Tuning a minibinder against a Medicago truncatula B3 DNA-binding domain protein

Our target was a B3 DNA-binding domain protein from Medicago truncatula, or possibly one domain of it: MAAESFNLFGKRLLLKEHFLYEKIGVEVNGTELWNVQNVDVHYWKHKVIASILDGNNVLHFPRRVAENCLYINQSKILLFDEDGKSYDCDVHTTSKNMHQKYIGRGWYNFVLEKDLKVGDVILFTVNNPPNQVYATVVNWDWDWD

Our starting point was a minibinder of 63 residues: MTEEEKKALEQLAHKLFNDTFNLIQEKLEESGFSEEEKQEARKGFFKPRKSFFKVMEAIEEAQ

Backbone model:
């Protein structure tokens, strides 16, 4: 039903779902309004601070990403950089909270190989299924690549 | 651009890029290319994606 109607009026249906999705996303406790929330793409921005450049700090996933996107027992994720290089990352869960997840190995290699500066803003995007995450430096500057 | 329009555009763009990359990855894994060759092919995807999100950031900063 929805798929057939979708084919005939796909652009209009997508616009309506997109609009409804945004409004529902603002109220999203729950979950439950409809599984269209499962097509939501999870992304966040991370500002580079000096402690990250130390090379000993892990990258924590935001709680909403860990709760709503990653698998409960997820142990690995591929990190892709802007050059298409992948870093095999181990996903760790803290002993205190099963929704508190972070990456260390792989992320550390990414930080070492990238010329990150304090103040850079990295856009992280988790794919669906959540076996891949992208890291893109997106801060505006006048020096475009 | 309103906050609602910006969020809508971001969601759509992320979904489009993610779905496109999934297809590209599937084809690269079928290809027999080396990891170096796959990395070079992935640059063709990630470069325009980065440019798009830098434009989004620039628009946000101008407001």
């Amino acid at each position: 039903m929805a798929a057939e109607s979708f084919n005939l009026f796909g652009k209009r249906l997508l616009l309506k779902e997109h609009f409804l999705y945004e409004k529902i996303g603002v109220e999203v406790n729950g979950t439950e309004l409809w599984n269209v929330q499962n097509v939501d793409v999870h992304y966040w921005k991370h500002k580079v601070i000096a402690s990250i450049l130390d090379g000993n700090n892990v990258l924590h996933f935001p709680r909403r990403v860990a709760e709503n996107c990653l698998y409960i027992n997820q142990s690995k994720i591929l990190l892709f950089d802007e050059d298409g290089k992948s870093y095999d990352c181990d996903v760790h869960t803290t002993s205190k909270n099963m929704h508190q997840k972070y990456i260390g190995r792989g992320w550390y290699n990414f930080v070492l190989e990238k010329d990150l500066k304090v103040g850079d803003v990295i856009l992280f995007t988790v794919n669906n299924p959540p076996n891949q995450v992208y890291a893109t430096v997106v801060n505006w500057d006048w020096d475009w690549d | 651009m309103t906050e609602e329009e910006k969020k809508a555009l971001e969601q759509l763009a992320h979904k489009l890029f993610n779905d496109t990359f999934n297809l590209i990855q599937e084809k690269l894994e079928e290809s027999g290319f080396s990891e170096e060759e796959k990395q070079e092919a992935r640059k063709g995807f990630f470069k325009p994606r980065k440019s798009f999100f830098k434009v989004m950031e620039a628009i946000e900063e101008a407001q």

The site was a set of target strands bearing Y43, F80, L123, T125, Y134 and T136, bordered by loops and a tail rich in tryptophan and aspartate. Two binder helices lay across it, the first presenting E10, H14 and F21, and the second R42, F46, R49, K50 and F53. Each variant was built on the running best, initially this starting design, and compared with it. All the structures and outcomes you will meet were computed predictions, untested by experiment.

1. The first variant combined Q11F and R49S. Binder Q11 had hydrogen-bonded to the backbone of target V41, while R49 bonded to target T125 and T136 and lay against Y134. Predicted affinity, set against the running best, came out behind. In a shifted pose, F11 reached target W34, V36 and V39, but S49 held no lasting contact. Losing the arginine's bonds may have outweighed the new packing, though the mutations were not separated here.

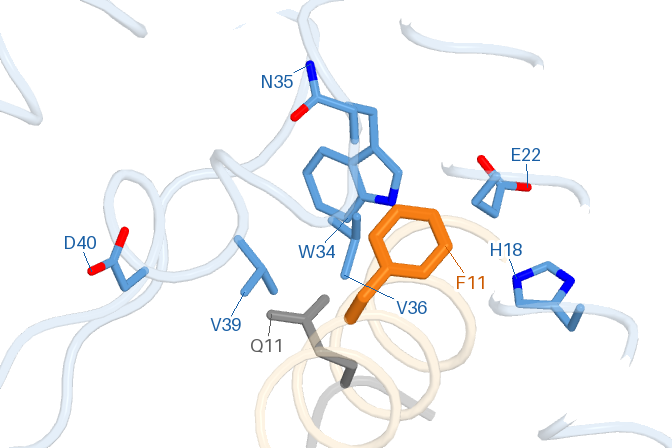
Q11F near target W34, V36 and V39, with the old side chain gray, the new one orange and target residues blue. Here and below, any dashes link polar atoms that lie close in one sampled model; a bond that most other predictions lack is treated as absent in the text.

2. R49A, on its own, trimmed the arginine that bridged target T125 and T136. Predicted recognition of the target was poorer. No reliable pose emerged, but a methyl group cannot make those hydrogen bonds, which probably explained the loss.

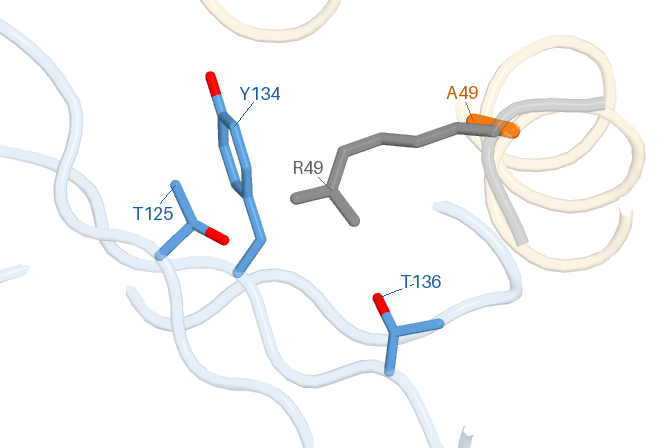
R49A laid onto the earlier pose, with target T125, Y134 and T136.

3. Next came H14Y with R42H. Binder H14 had nestled among target V41, Y43, L123 and T125, hydrogen-bonding to the last; R42 lay on target F80 and G84 and bonded to the G84 backbone. Computed binding strength seemed far lower than for the running best. The binder could not be placed with confidence. Tyrosine may have crowded the histidine's niche, but either mutation could have been responsible.

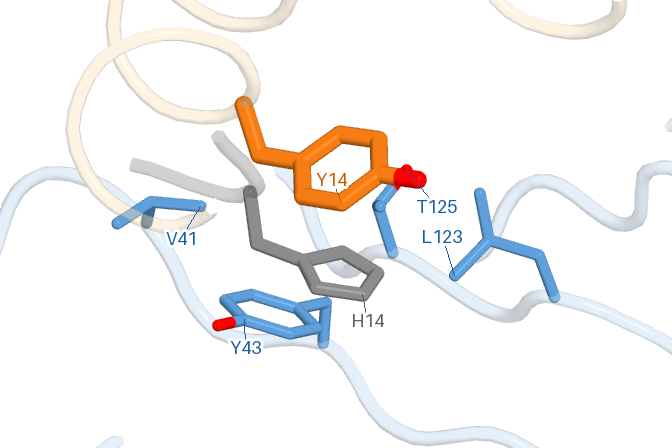
H14Y with target V41, Y43, L123 and T125.

4. E4A and R42N changed a first-helix residue with no steady partner and the arginine on target F80 and G84. When modeled, the pair appeared to leave binding about unaffected, and it was not kept. N42 only grazed G84, and binder Q11 lost its bond to target V41, suggesting that these contacts were dispensable.

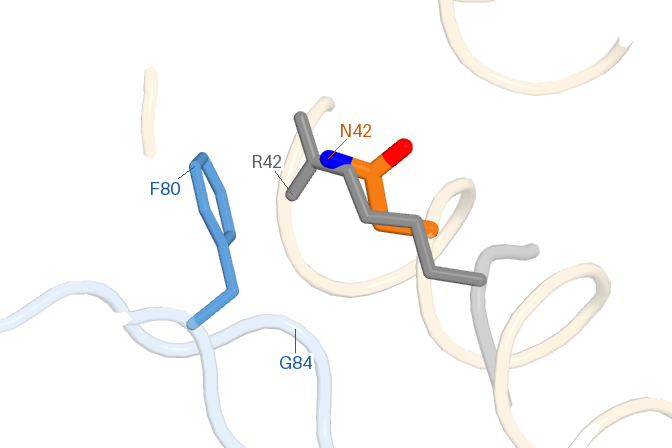
R42N beside target F80 and G84.

5. A8L enlarged a first-helix alanine that had no regular contact with the target. It was predicted to leave the binder about as able to bind, so the starting design stayed. Leucine found no partner either, presumably why its extra nonpolar surface earned nothing.

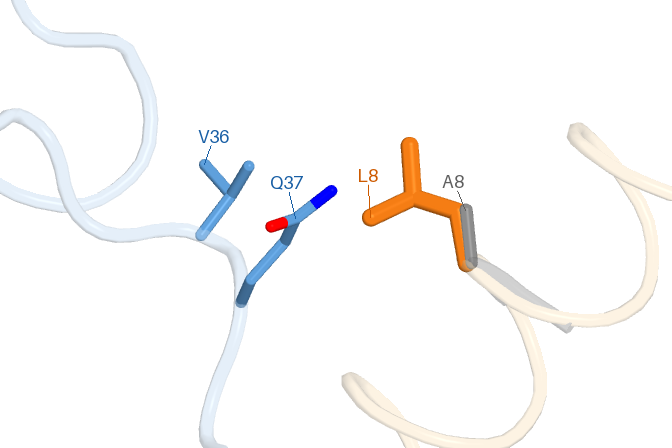
A8L near target V36 and Q37, with the old binder laid onto the new pose.

6. A58L altered an alanine near the end of the second helix that rested on target W140. Its predicted affinity came out ahead, making it the running best. The pose shifted, L58 settled against target W142 and W144, and binder K50 gained a hydrogen bond to the target's V137 backbone. Longer reach into the tryptophan-rich tail plausibly helped, even though binder E60 lost its salt bridge to target K45.

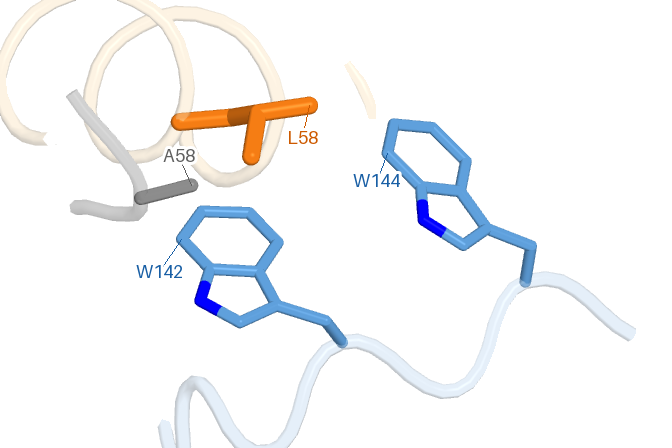
A58L with target W142 and W144, the old binder laid onto the new pose.

7. Q25E put a charge on a first-helix residue that hydrogen-bonded to target Q132. Modeled recognition of the target was far poorer. E25 had no stable partner, the binder moved, and its R42 and K50 lost their bonds to the target backbone. Glutamate lacks glutamine's hydrogen-bond donor, and its charge may have suited this rather acidic site badly.

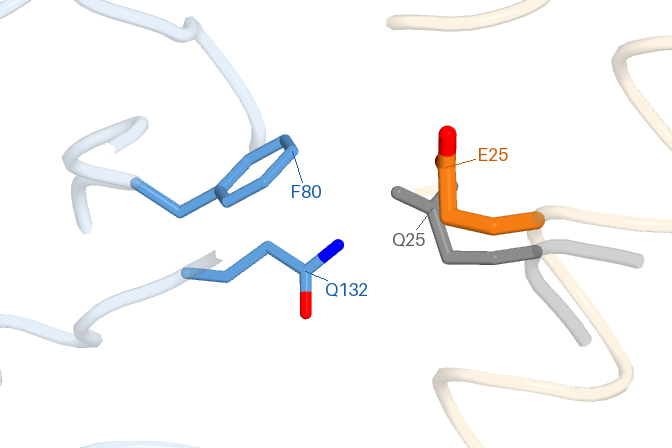
Q25E near target F80 and Q132.

8. E57D shortened a second-helix glutamate that formed a salt bridge with target K45 and leaned on W140. Predicted binding strength was higher than for the running best, and the mutation was carried forward with A58L. D57 both touched W140 and hydrogen-bonded to it, while the backbone of binder N18 gained a bond to target N127. The shorter chain may have positioned its carboxylate better for the indole NH.

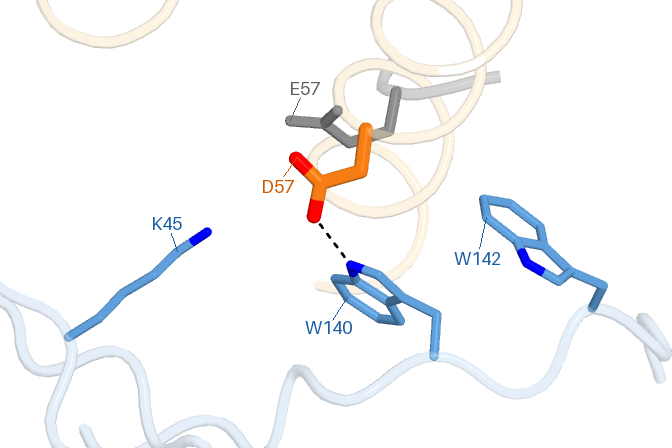
E57D with target K45, W140 and W142.

9. Q25I was paired with K50M. Binder Q25 by now only brushed target F80 and Q132, whereas K50 formed a salt bridge with target E82, bonded to the V137 backbone and touched T136 and W140. In the model, the pair appeared to impair binding severely. No dependable pose was found. Methionine could replace neither of lysine's polar interactions, a plausible cost, although Q25I may have contributed.

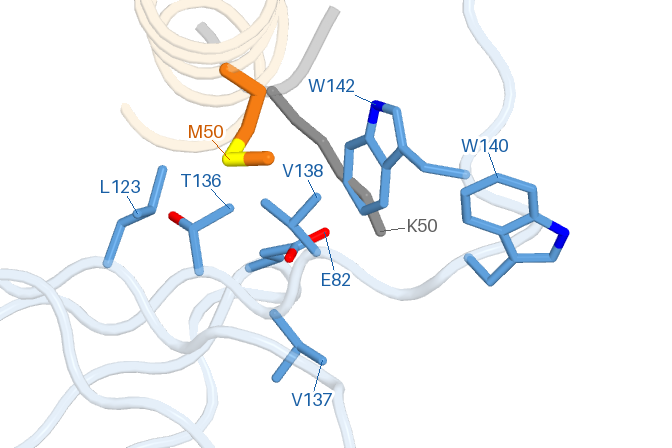
K50M with target E82, T136, V137 and W140.

10. R49K kept the positive charge on the residue bonded to target T125 and T136. The variant was expected to leave the binder far less able to bind. Its placement was uncertain, but together with R49A it suggested that the two threonines called for arginine's branched array of donors, and that charge alone was insufficient.

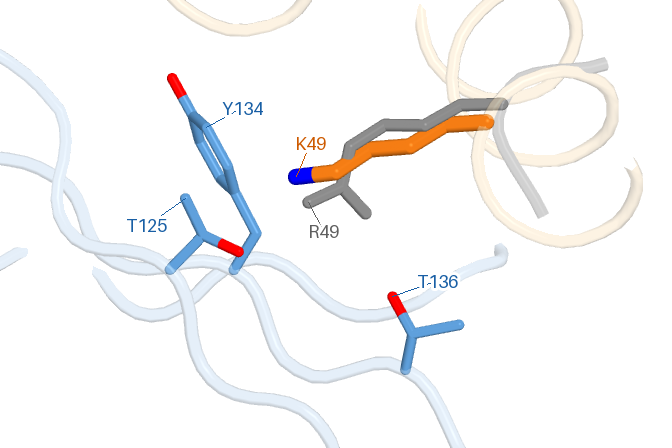
R49K laid onto the earlier pose, with target T125, Y134 and T136.

11. K15F and F21L both changed the first helix, where K15 skimmed target V41 and F21 sat against target F80, Q132 and Y134. Computed affinity came out far behind the running best. F15 found no steady contact, L21 retained only Y134, and binder H14 lost its hold on target L123 and T125. Breaking up the aromatic cluster may have hurt, but neither mutation was tried alone.

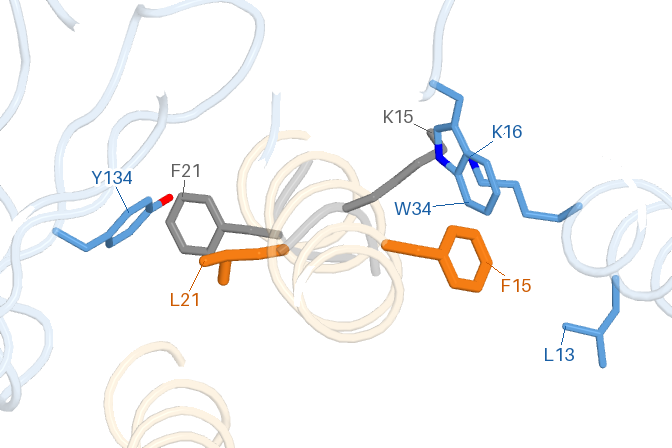
F21L and K15F with target L13, K16, W34 and Y134, the old binder laid onto the new pose.

12. E10M and D19A removed two acids from the first helix. E10 had hydrogen-bonded to target Y43, and D19 had no consistent partner. Predicted recognition was better, and both mutations joined the running best. M10 lay against Y43, while binder Q11 and K15 gained bonds to the target backbone at V41 and Q37, respectively. Methionine's fit on the ring, reduced negative charge, or both may have helped.

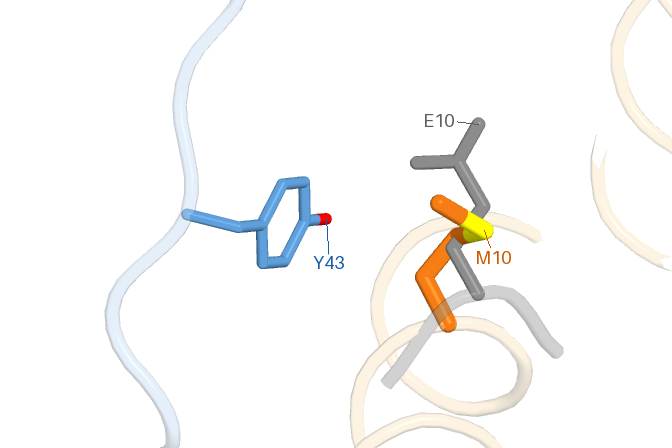
E10M beside target Y43.

13. K15F returned, this time with Q39D. Binder K15 now bonded to the target's Q37 backbone, touched V41 and formed a salt bridge with D40; Q39 bonded to the target's D83 backbone and rested on G84 and K85. Modeled binding strength seemed far lower than for the running best. With no trustworthy pose, we could only infer a cost from losing the lysine's interactions, placing an acid beside an acidic loop, or both.

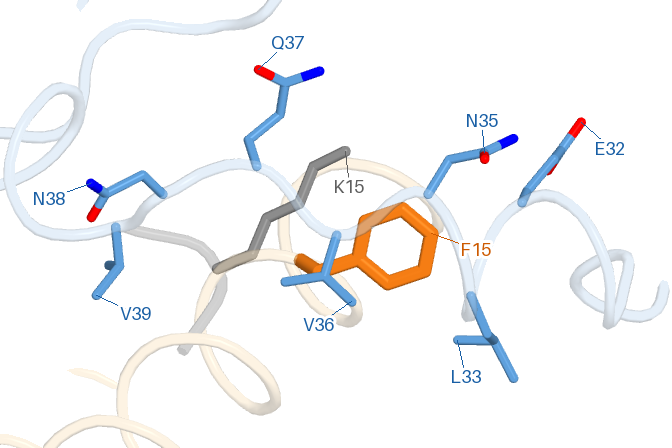
K15F near target V36, Q37, N38 and V39.

14. F53Y added a hydroxyl to the second-helix ring resting on target L123. When modeled, it appeared to impair binding greatly. Y53 kept L123 and reached T136, but the pose shifted: binder H14 and K15 lost their bonds to target T125 and Q37, although N18 gained others. Accommodating a polar group here may have pushed the binder out of alignment.

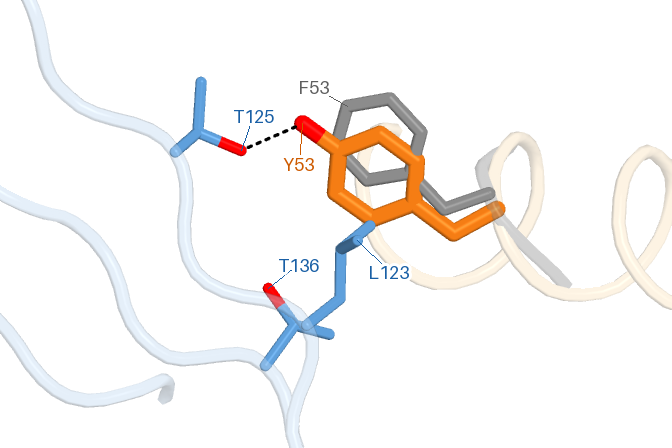
F53Y with target L123, T125 and T136, the old binder laid onto the new pose.

15. F21Q and K54M changed one residue on each helix. F21 had lain against target F80 and Y134, and K54 against target W140 and W144. The variant was predicted to leave the binder much less able to bind. The pose was unresolved. As with F21L, losing the aromatic ring was a reasonable suspect, but the accompanying mutation prevented a firm assignment.

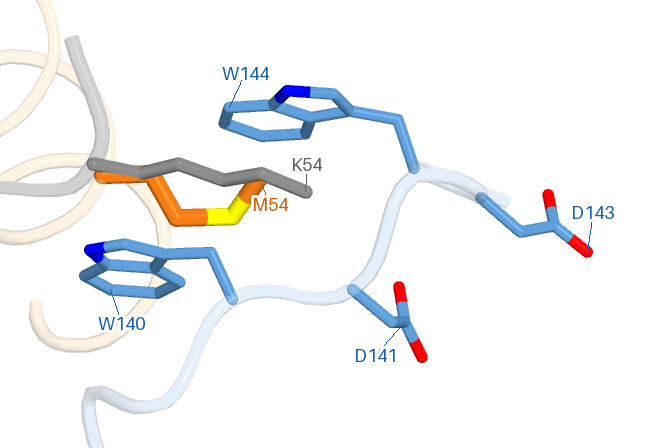
K54M laid onto the earlier pose, with target W140, D141, D143 and W144.

16. L58E replaced a leucine that by this stage made only glancing contact with target W144. Predicted affinity came out about even, and the running best kept its leucine. E58 lay against target W142, hinting that reach mattered more here than a wholly nonpolar side chain.

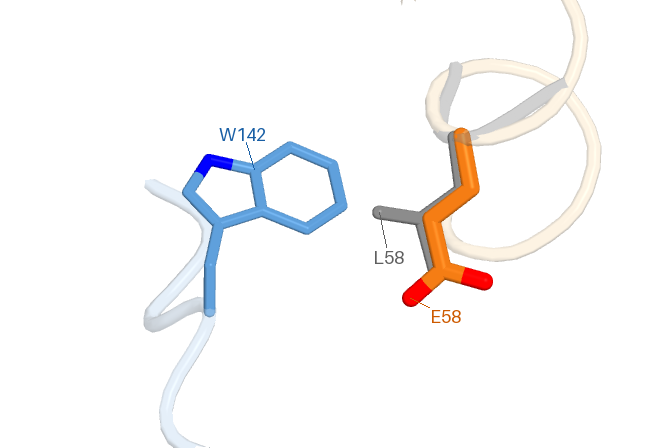
L58E beside target W142, with the old binder laid onto the new pose.

17. H14I replaced the histidine that touched target V41, Y43 and T125 and hydrogen-bonded to T125. Computed recognition of the target was far poorer. I14 kept all three neighbors but lacked the bond, and in the shifted pose binder K54 lost its packing and D57 its bond with target W140. Nonpolar contact apparently could not substitute for histidine's shape and polarity.

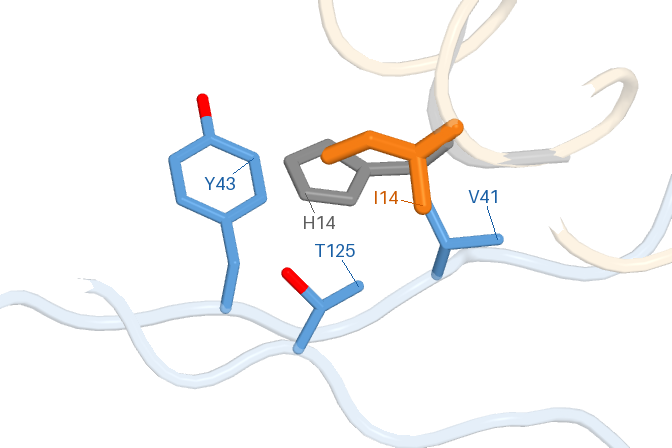
H14I with target V41, Y43 and T125, the old binder laid onto the new pose.

The overall best was variant 12, carrying E10M, D19A, E57D and A58L. Its interface was confidently modeled, and it was predicted to bind far better than the starting design.

Its sequence was: MTEEEKKALMQLAHKLFNATFNLIQEKLEESGFSEEEKQEARKGFFKPRKSFFKVMDLIEEAQ

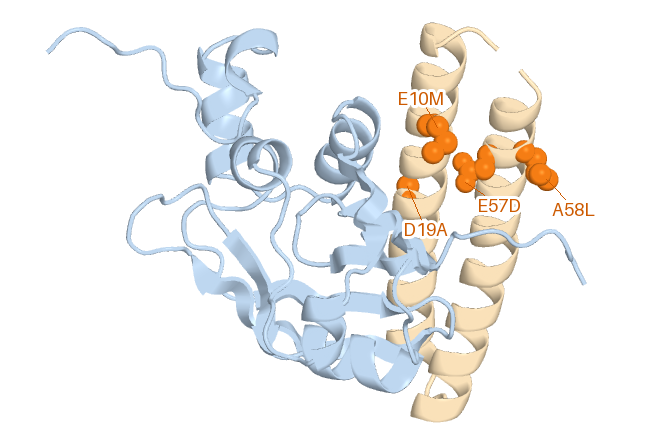
The whole final complex, with the target pale blue, the binder pale orange and the side chains that differ from the start as orange spheres.

So what did this target want from a binder? At the center, the predictions favored specific hydrogen bonds, from binder H14 to target T125 and from binder R49 to T125 and T136. Around them they favored phenylalanine at binder position 53, on target L123, and probably at 21, on target F80 and Y134. Binder F46 shared that aromatic patch but was never varied.

At the edges, they favored aspartate at binder position 57 for target W140, something longer than alanine at 58, and glutamine over glutamate at 25. Support for binder M10 and A19, and for K15 and K50 opposite target D40 and E82, came only from paired mutations. Binder positions 4, 8 and 42 tolerated the changes tried. The predictions argued against replacing H14 or R49, hydroxylating F53, and assuming that a similar-looking side chain would do the same job.